Nanobody design against a Roseibium Xre family antitoxin

The target was the antitoxin component, Xre family, of a Roseibium toxin-antitoxin system.

Target sequence: MNFSDLEELWDTLTEARTRTRPEREQQILDKVEKFDSIHLLEDLLEQHFQTTSIKDISETDFDAATTLAWILIRRLRKSESGSVH

Starting nanobody, numbered sequentially along the chain: QVQLVESGGGVVQPGRSLRLSCAASGSTSSILLMGWYRQAPGKQRELVASILTDIGYTNYADSVKGRFTISRDNSKNTMYLQMNSLKPEDTAVYYCYAGLLVKDSSGNYVTDQYWGQGTQVTVSS

In silico complex, binder last:
Amino acid sequence: MNFSDLEELWDTLTEARTRTRPEREQQILDKVEKFDSIHLLEDLLEQHFQTTSIKDISETDFDAATTLAWILIRRLRKSESGSVH
Amino acid sequence: QVQLVESGGGVVQPGRSLRLSCAASGSTSSILLMGWYRQAPGKQRELVASILTDIGYTNYADSVKGRFTISRDNSKNTMYLQMNSLKPEDTAVYYCYAGLLVKDSSGNYVTDQYWGQGTQVTVSS
Repeated sequence: MNFSDLEELWDTLTEARTRTRPEREQQILDKVEKFDSIHLLEDLLEQHFQTTSIKDISETDFDAATTLAWILIRRLRKSESGSVH
Repeated sequence: QVQLVESGGGVVQPGRSLRLSCAASGSTSSILLMGWYRQAPGKQRELVASILTDIGYTNYADSVKGRFTISRDNSKNTMYLQMNSLKPEDTAVYYCYAGLLVKDSSGNYVTDQYWGQGTQVTVSS
């Protein structure tokens, strides 16, 4: 991930932290649903946190879980817009 | 295609330390997370530790928290597992893995995993 991508991710995470946990969960779920990709989020959460649901993540792991989710969302966006010609 | 190469396994006495390495090569930009699984004889493979490659957030199995540390070399696609205060119950083959986001032949996104060949860690008196 280049510096510009990291800066955008950090801005996204910073804005999300001003919201309540239920709002952060729903924002992620809404974005992932727009890509029809809830199963991808579930698979990645299982691999990293041994759970399929963002709602079940411990309070101490929640920032890491949301970061993984936003990385997924960004990768999905880039794949759709990766053709620049 | 991603290739993973582990090193650093061995035989040690309880209470000692080992450091495992995993070097990733190939199409590494598709990797979202890396980590270590282990498998003891007669048991299922279990997650030991994982790391989000872009940001460096870590996760650990409860049985290794406080004793093991996963890290990544920023200059290379190399991941490490520092294993301190080793116990006989840590005896296993340790596998490096990488979790990827890829498209299948129908154009649908799926997750995928690549595995190293494993390195033996034996902790015995």

All structures and binding effects described here were computed predictions, not measurements.

Trial 1 combined L33S, I55L and L101Y. In the starting nanobody, Leu33 lay against the target's Gln47, Ile55 against its Leu9 and Thr67, and Leu101 against its Leu40, Leu72 and Arg75. Predicted affinity was severely compromised, and the starting design remained the incumbent. The variant could not be placed reliably on the target, and no single mutation could be blamed.

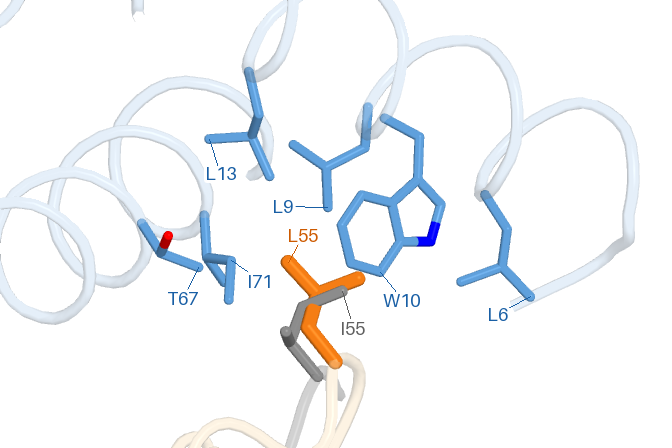
I55L near target Leu6, Leu9, Thr67 and Ile71, with the old side chain gray, the new one orange and target residues blue. Here and below, any dashes link polar atoms that lie close in one sampled model; only those that persist from model to model count as bonds in the text.

Trial 2 combined L33I, G99S and Y109W. Leu33 rested on target Gln47, which Gly99 only grazed, while Tyr109 lay against target Leu76 and hydrogen-bonded to Ser79. The variant behaved as an improved binder in the model and became the incumbent. Ile33 packed against target Leu44, and Ser99 hydrogen-bonded to Gln47. Trp109 stayed against target Leu76 and Ser79, trading the Ser79 hydrogen bond for a backbone one with His39. Any of these changes could have helped.

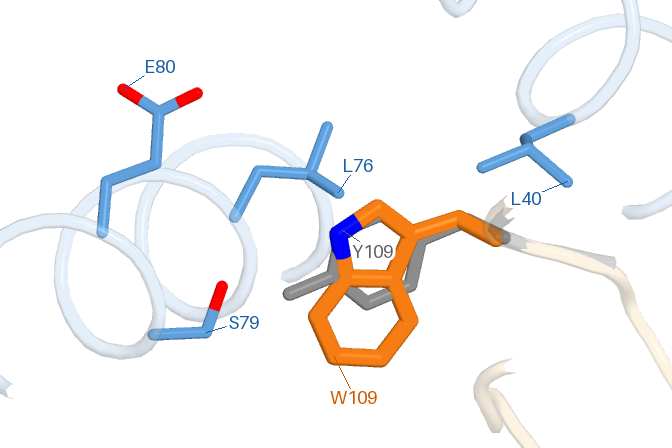
Y109W with target Leu40, Leu76, Ser79 and Glu80.

Trial 3 made S29K in CDR1, where the serine now only brushed target Arg75. Predicted binding was essentially unaffected, and the incumbent stayed. Lysine made equally little contact, suggesting that this side chain lay outside the working interface.

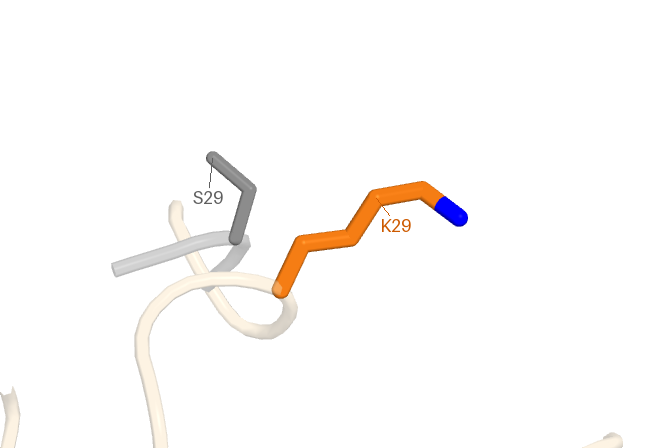
S29K, with no target residue close enough to be drawn.

Trial 4 paired S30N with V110N. Ser30 made a backbone hydrogen bond with target Arg75, and Val110 skimmed target Leu40. The variant's modelled grip was about as tight as before, and it was not kept. Both asparagines made only marginal contact, so the lost hydrogen bond apparently cost little.

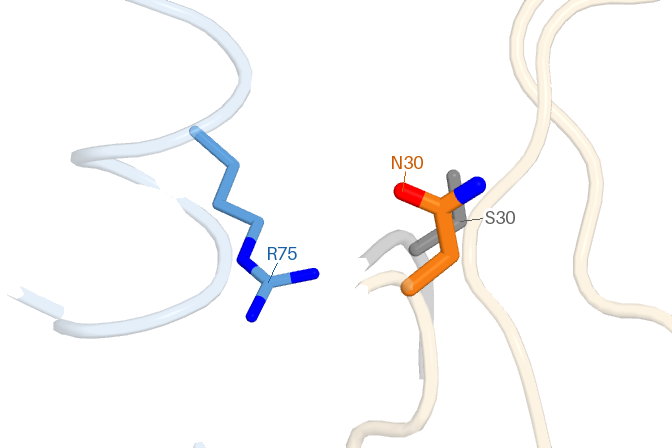
S30N beside target Arg75.

Trial 5 made L101R in CDR3, where the leucine sat against target Leu40 and Leu72. The mutation was predicted to render the binder far less potent at binding, and was dropped. No dependable pose emerged. A long, charged side chain was probably a poor fit among the target's leucines, which offer nothing to offset the cost of burying a charge.

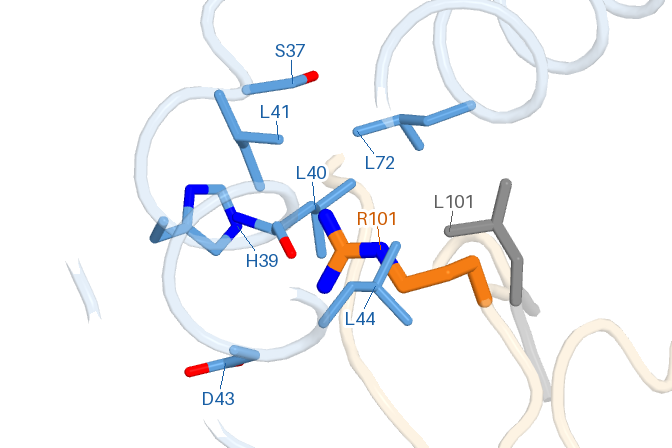
L101R laid onto the incumbent's pose, near target Leu40, Asp43, Leu44 and Leu72.

Trial 6 made N59T in CDR2. The asparagine lay against target His48 and hydrogen-bonded to its backbone. Modeling suggested that the binder lost affinity, so Asn59 stayed. Threonine kept no consistent target contact, and the binder's Ile33 switched from target Leu44 to His48. The branched side chain may have been unable to present its hydroxyl to the backbone.

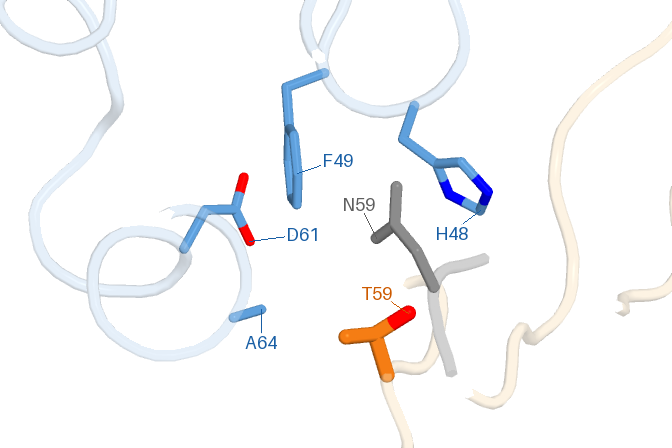
N59T with target His48, Phe49, Asp61 and Ala64.

Trial 7 made I33L, restoring the original CDR1 residue in place of an isoleucine that packed against target Leu44. Predicted affinity was heavily compromised, and Ile33 was retained. The model found no convincing pose. Isoleucine's branching near the backbone probably suited this spot, at least alongside Ser99 and Trp109, since leucine had been tolerated in the starting design.

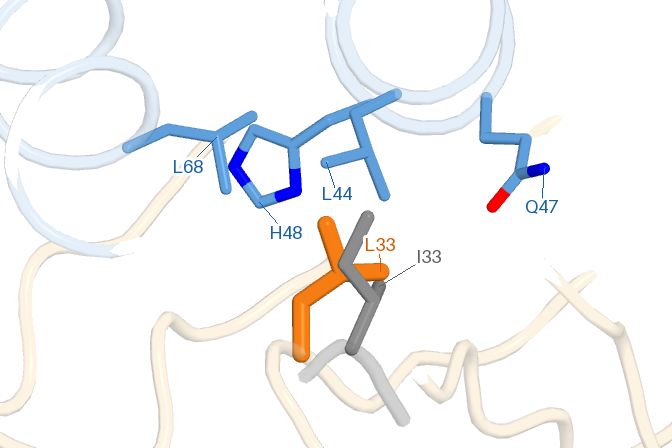
I33L with target Leu44, Gln47, His48 and Leu68.

Trial 8 combined T58V, N59S and L101V. Thr58 grazed target His48, Asn59 packed against it and bonded to its backbone, and Leu101 touched target Leu40 and Leu72. The variant behaved in the model as roughly equivalent to the incumbent and was set aside. Val58 remained peripheral. Ser59, unlike threonine, preserved both interactions with target His48, suggesting that they mattered more than side-chain length. Val101 reached only target Leu72, while the binder's Thr111 picked up Leu40.

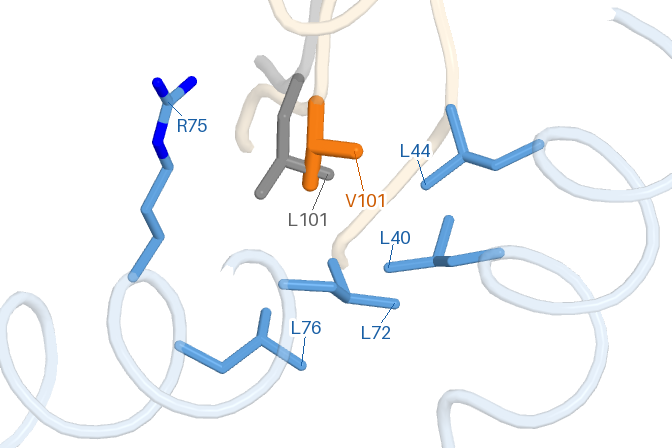
L101V with target Leu40, Leu44, Leu72, Arg75 and Leu76.

Trial 9 paired L32Y with I51A. Leu32 in CDR1 packed against target Leu44 and Arg75, whereas Ile51 in CDR2 hardly met target His48. Predicted binding was far worse, and the incumbent stood. No reliable pose was obtained. Tyrosine may have crowded the interface, or alanine may have weakened the support beneath CDR2.

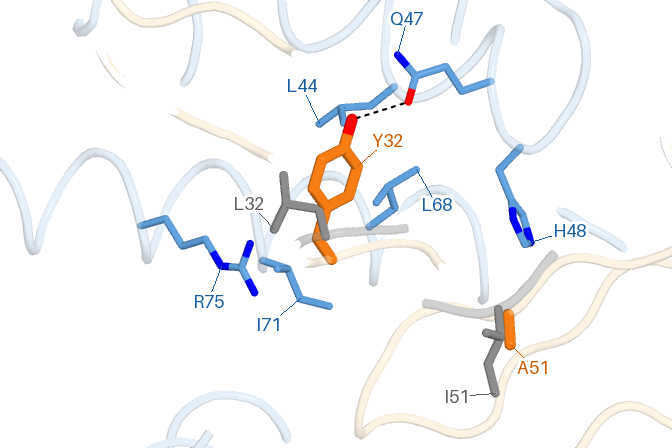
L32Y and I51A with target Leu44, His48, Leu68 and Arg75.

Trial 10 paired S30Q with L101I. Ser30 had its backbone hydrogen bond with target Arg75, and Leu101 lay against target Leu40 and Leu72. The variant's predicted grip was tighter than before, and it became the incumbent. Gln30 and Ile101 kept the same partners, so the contacts explained neither the gain nor which mutation supplied it.

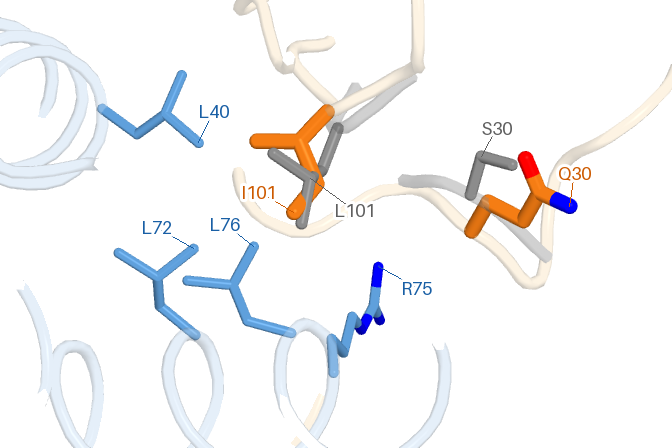
L101I and S30Q with target Leu40, Leu72, Arg75 and Leu76.

Trial 11 combined L32N, S50W and D54I. Leu32 rested on target Leu44 and Arg75. In CDR2, Ser50 hydrogen-bonded to target His48, and Asp54 touched target Met1 and formed a salt bridge with Arg75. The mutations were predicted to render the binder much less potent, and none was kept. The pose shifted: Trp50 lay against target His48 and Phe49 and bonded to the His48 backbone, while Ile54 met target Met1, Leu6 and Leu9. Asn32 made only glancing contacts, and both it and Ile33 were out of touch with target Leu44. The new hydrophobic contacts apparently did not repay the disrupted packing.

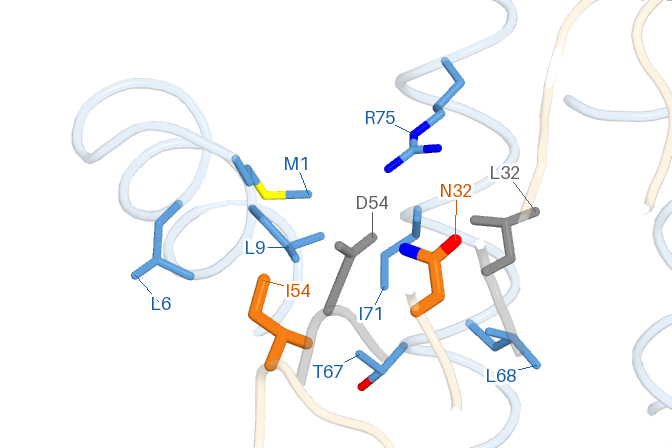
D54I and L32N with target Met1, Leu6, Leu9, Ile71 and Arg75.

Trial 12 paired L52N with D54I in CDR2. Leu52 packed against target His48 and Leu68, and Asp54 contacted target Met1 and Arg75. Modeling suggested a large loss of affinity, and the incumbent was retained. The complex had no trustworthy pose. A polar amide may have covered target Leu68 poorly, though D54I, shared with the previous trial, could also have been responsible.

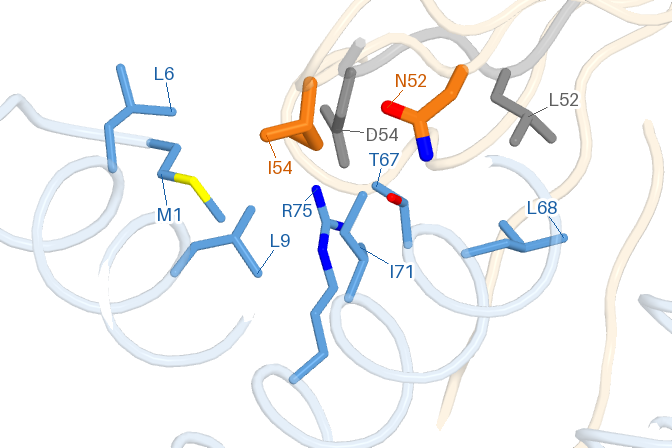
D54I and L52N with target Met1, Thr67, Leu68 and Arg75.

Trial 13 made D54N alone, replacing the aspartate that touched target Met1 and paired with Arg75. Predicted affinity was improved, and the variant became the incumbent. The salt bridge disappeared, but Asn54 packed against target Met1 and Ile71, and the binder's Ile55 gained contact with target Ala64. A neutral residue of similar size may have been easier to bury beside these nonpolar side chains.

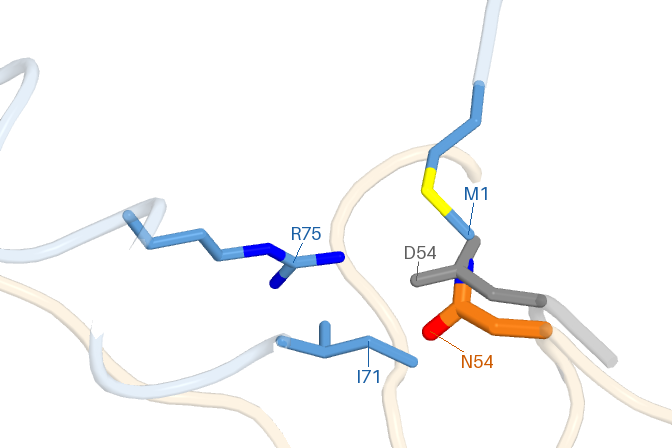
D54N with target Met1, Ile71 and Arg75.

Trial 14 made S50Q, replacing the serine that hydrogen-bonded to target His48. The variant behaved as a badly compromised binder in the model and was discarded. It gave no credible pose. As with tryptophan earlier, the larger side chain probably lacked room in the incumbent's arrangement.

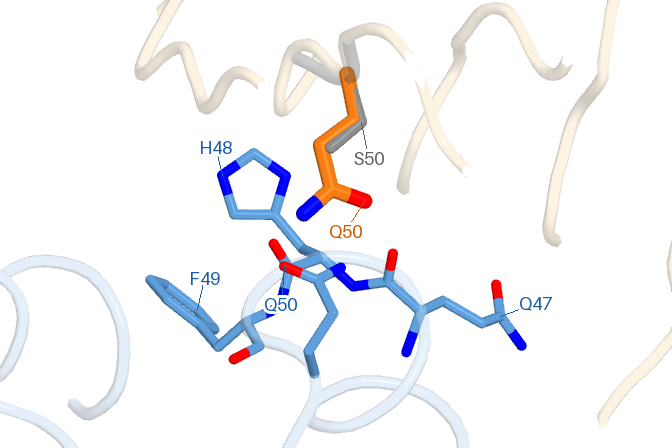
S50Q laid onto the incumbent's pose, near target Gln47, His48, Phe49 and Gln50.

Trial 15 made K103R in CDR3, where lysine brushed target Ser79 and Ser83. Predicted binding was about the same, and Lys103 stayed. Arginine only skimmed target Ser79, as might be expected of a charge-preserving swap at the rim.

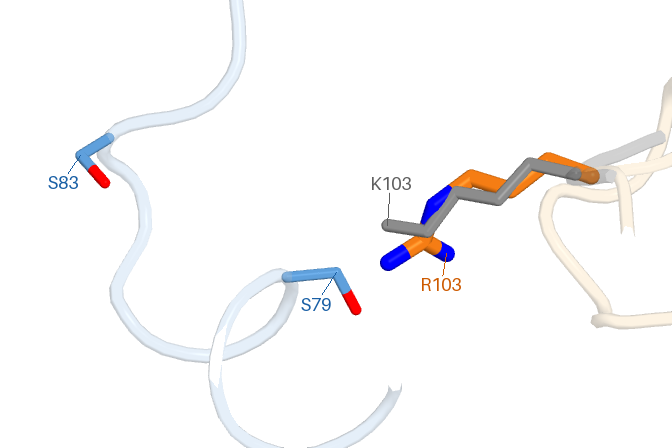
K103R with target Ser79 and Ser83.

Trial 16 made V110F, also in CDR3, where valine grazed target Leu40. The modelled grip was not appreciably tighter or looser, and the incumbent stood. The ring made only faint contact with target His39 and Leu40, so its extra hydrophobic surface probably went unused.

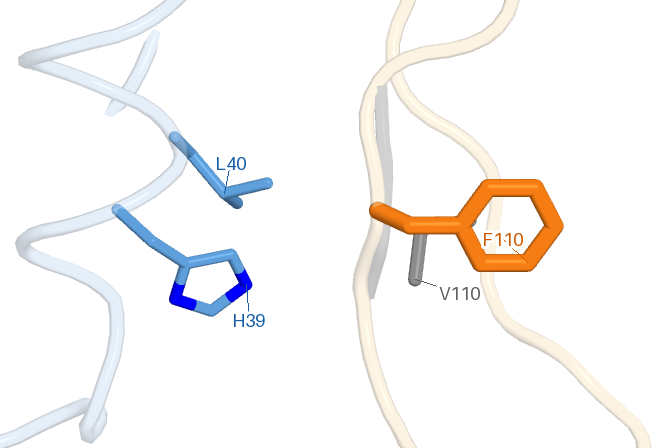
V110F with target His39 and Leu40.

Trial 17 paired N54E with K103R. Asn54 lay against target Met1 and Ile71, and Lys103 was at the rim near target Ser79 and Ser83. The pair was predicted to render the binder less potent and was not kept. Glu54 held both contacts and restored the salt bridge to target Arg75, while Arg103 made no lasting contact. However, the binder's Leu52 and Tyr57 lost target Phe49, and its Ile55 lost target Ala64. Since K103R alone had been neutral, glutamate was the likelier cause, perhaps by disturbing CDR2 packing.

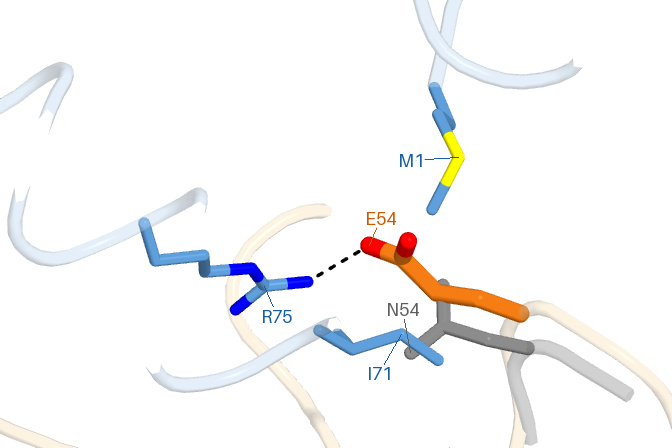
N54E with target Met1, Ile71 and Arg75.

The best design overall came from trial 13 and carried S30Q, L33I, D54N, G99S, L101I and Y109W. Its interface was confidently modelled, and its predicted binding was far better than the starting nanobody's.

Final sequence: QVQLVESGGGVVQPGRSLRLSCAASGSTSQILIMGWYRQAPGKQRELVASILTNIGYTNYADSVKGRFTISRDNSKNTMYLQMNSLKPEDTAVYYCYASLIVKDSSGNWVTDQYWGQGTQVTVSS

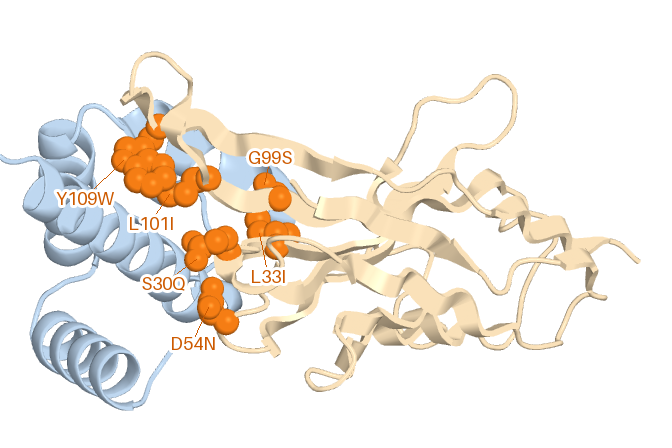
The final complex, with the target pale blue, the binder pale orange and side chains that differ from the start as orange spheres.

The predictions favored aliphatic side chains over the leucines of the target's helices. The binder's Leu32 and Ile33 covered target Leu44, its Leu52 covered Leu68, and its Ile101 covered Leu40 and Leu72, with Trp109 extending onto Leu76. Shape mattered at position 33, where isoleucine was strongly preferred to leucine. Position 101 accepted leucine, isoleucine or valine in the variants tried, but not arginine.

Around target Gln47 and His48, the predictions favored compact hydrogen-bonding residues: serine at binder position 50 and asparagine or serine at 59, with Tyr97 and Ser99 bonding to Gln47 in the final model. At position 54, neutral asparagine was preferred to either acid, despite their salt bridges to target Arg75. The changes to avoid were enlarging Ser50, placing threonine at 59 and, less certainly because they were tested only in combination, replacing Leu32 or Leu52. Substitutions at the peripheral binder positions 29, 103 and 110 made little predicted difference.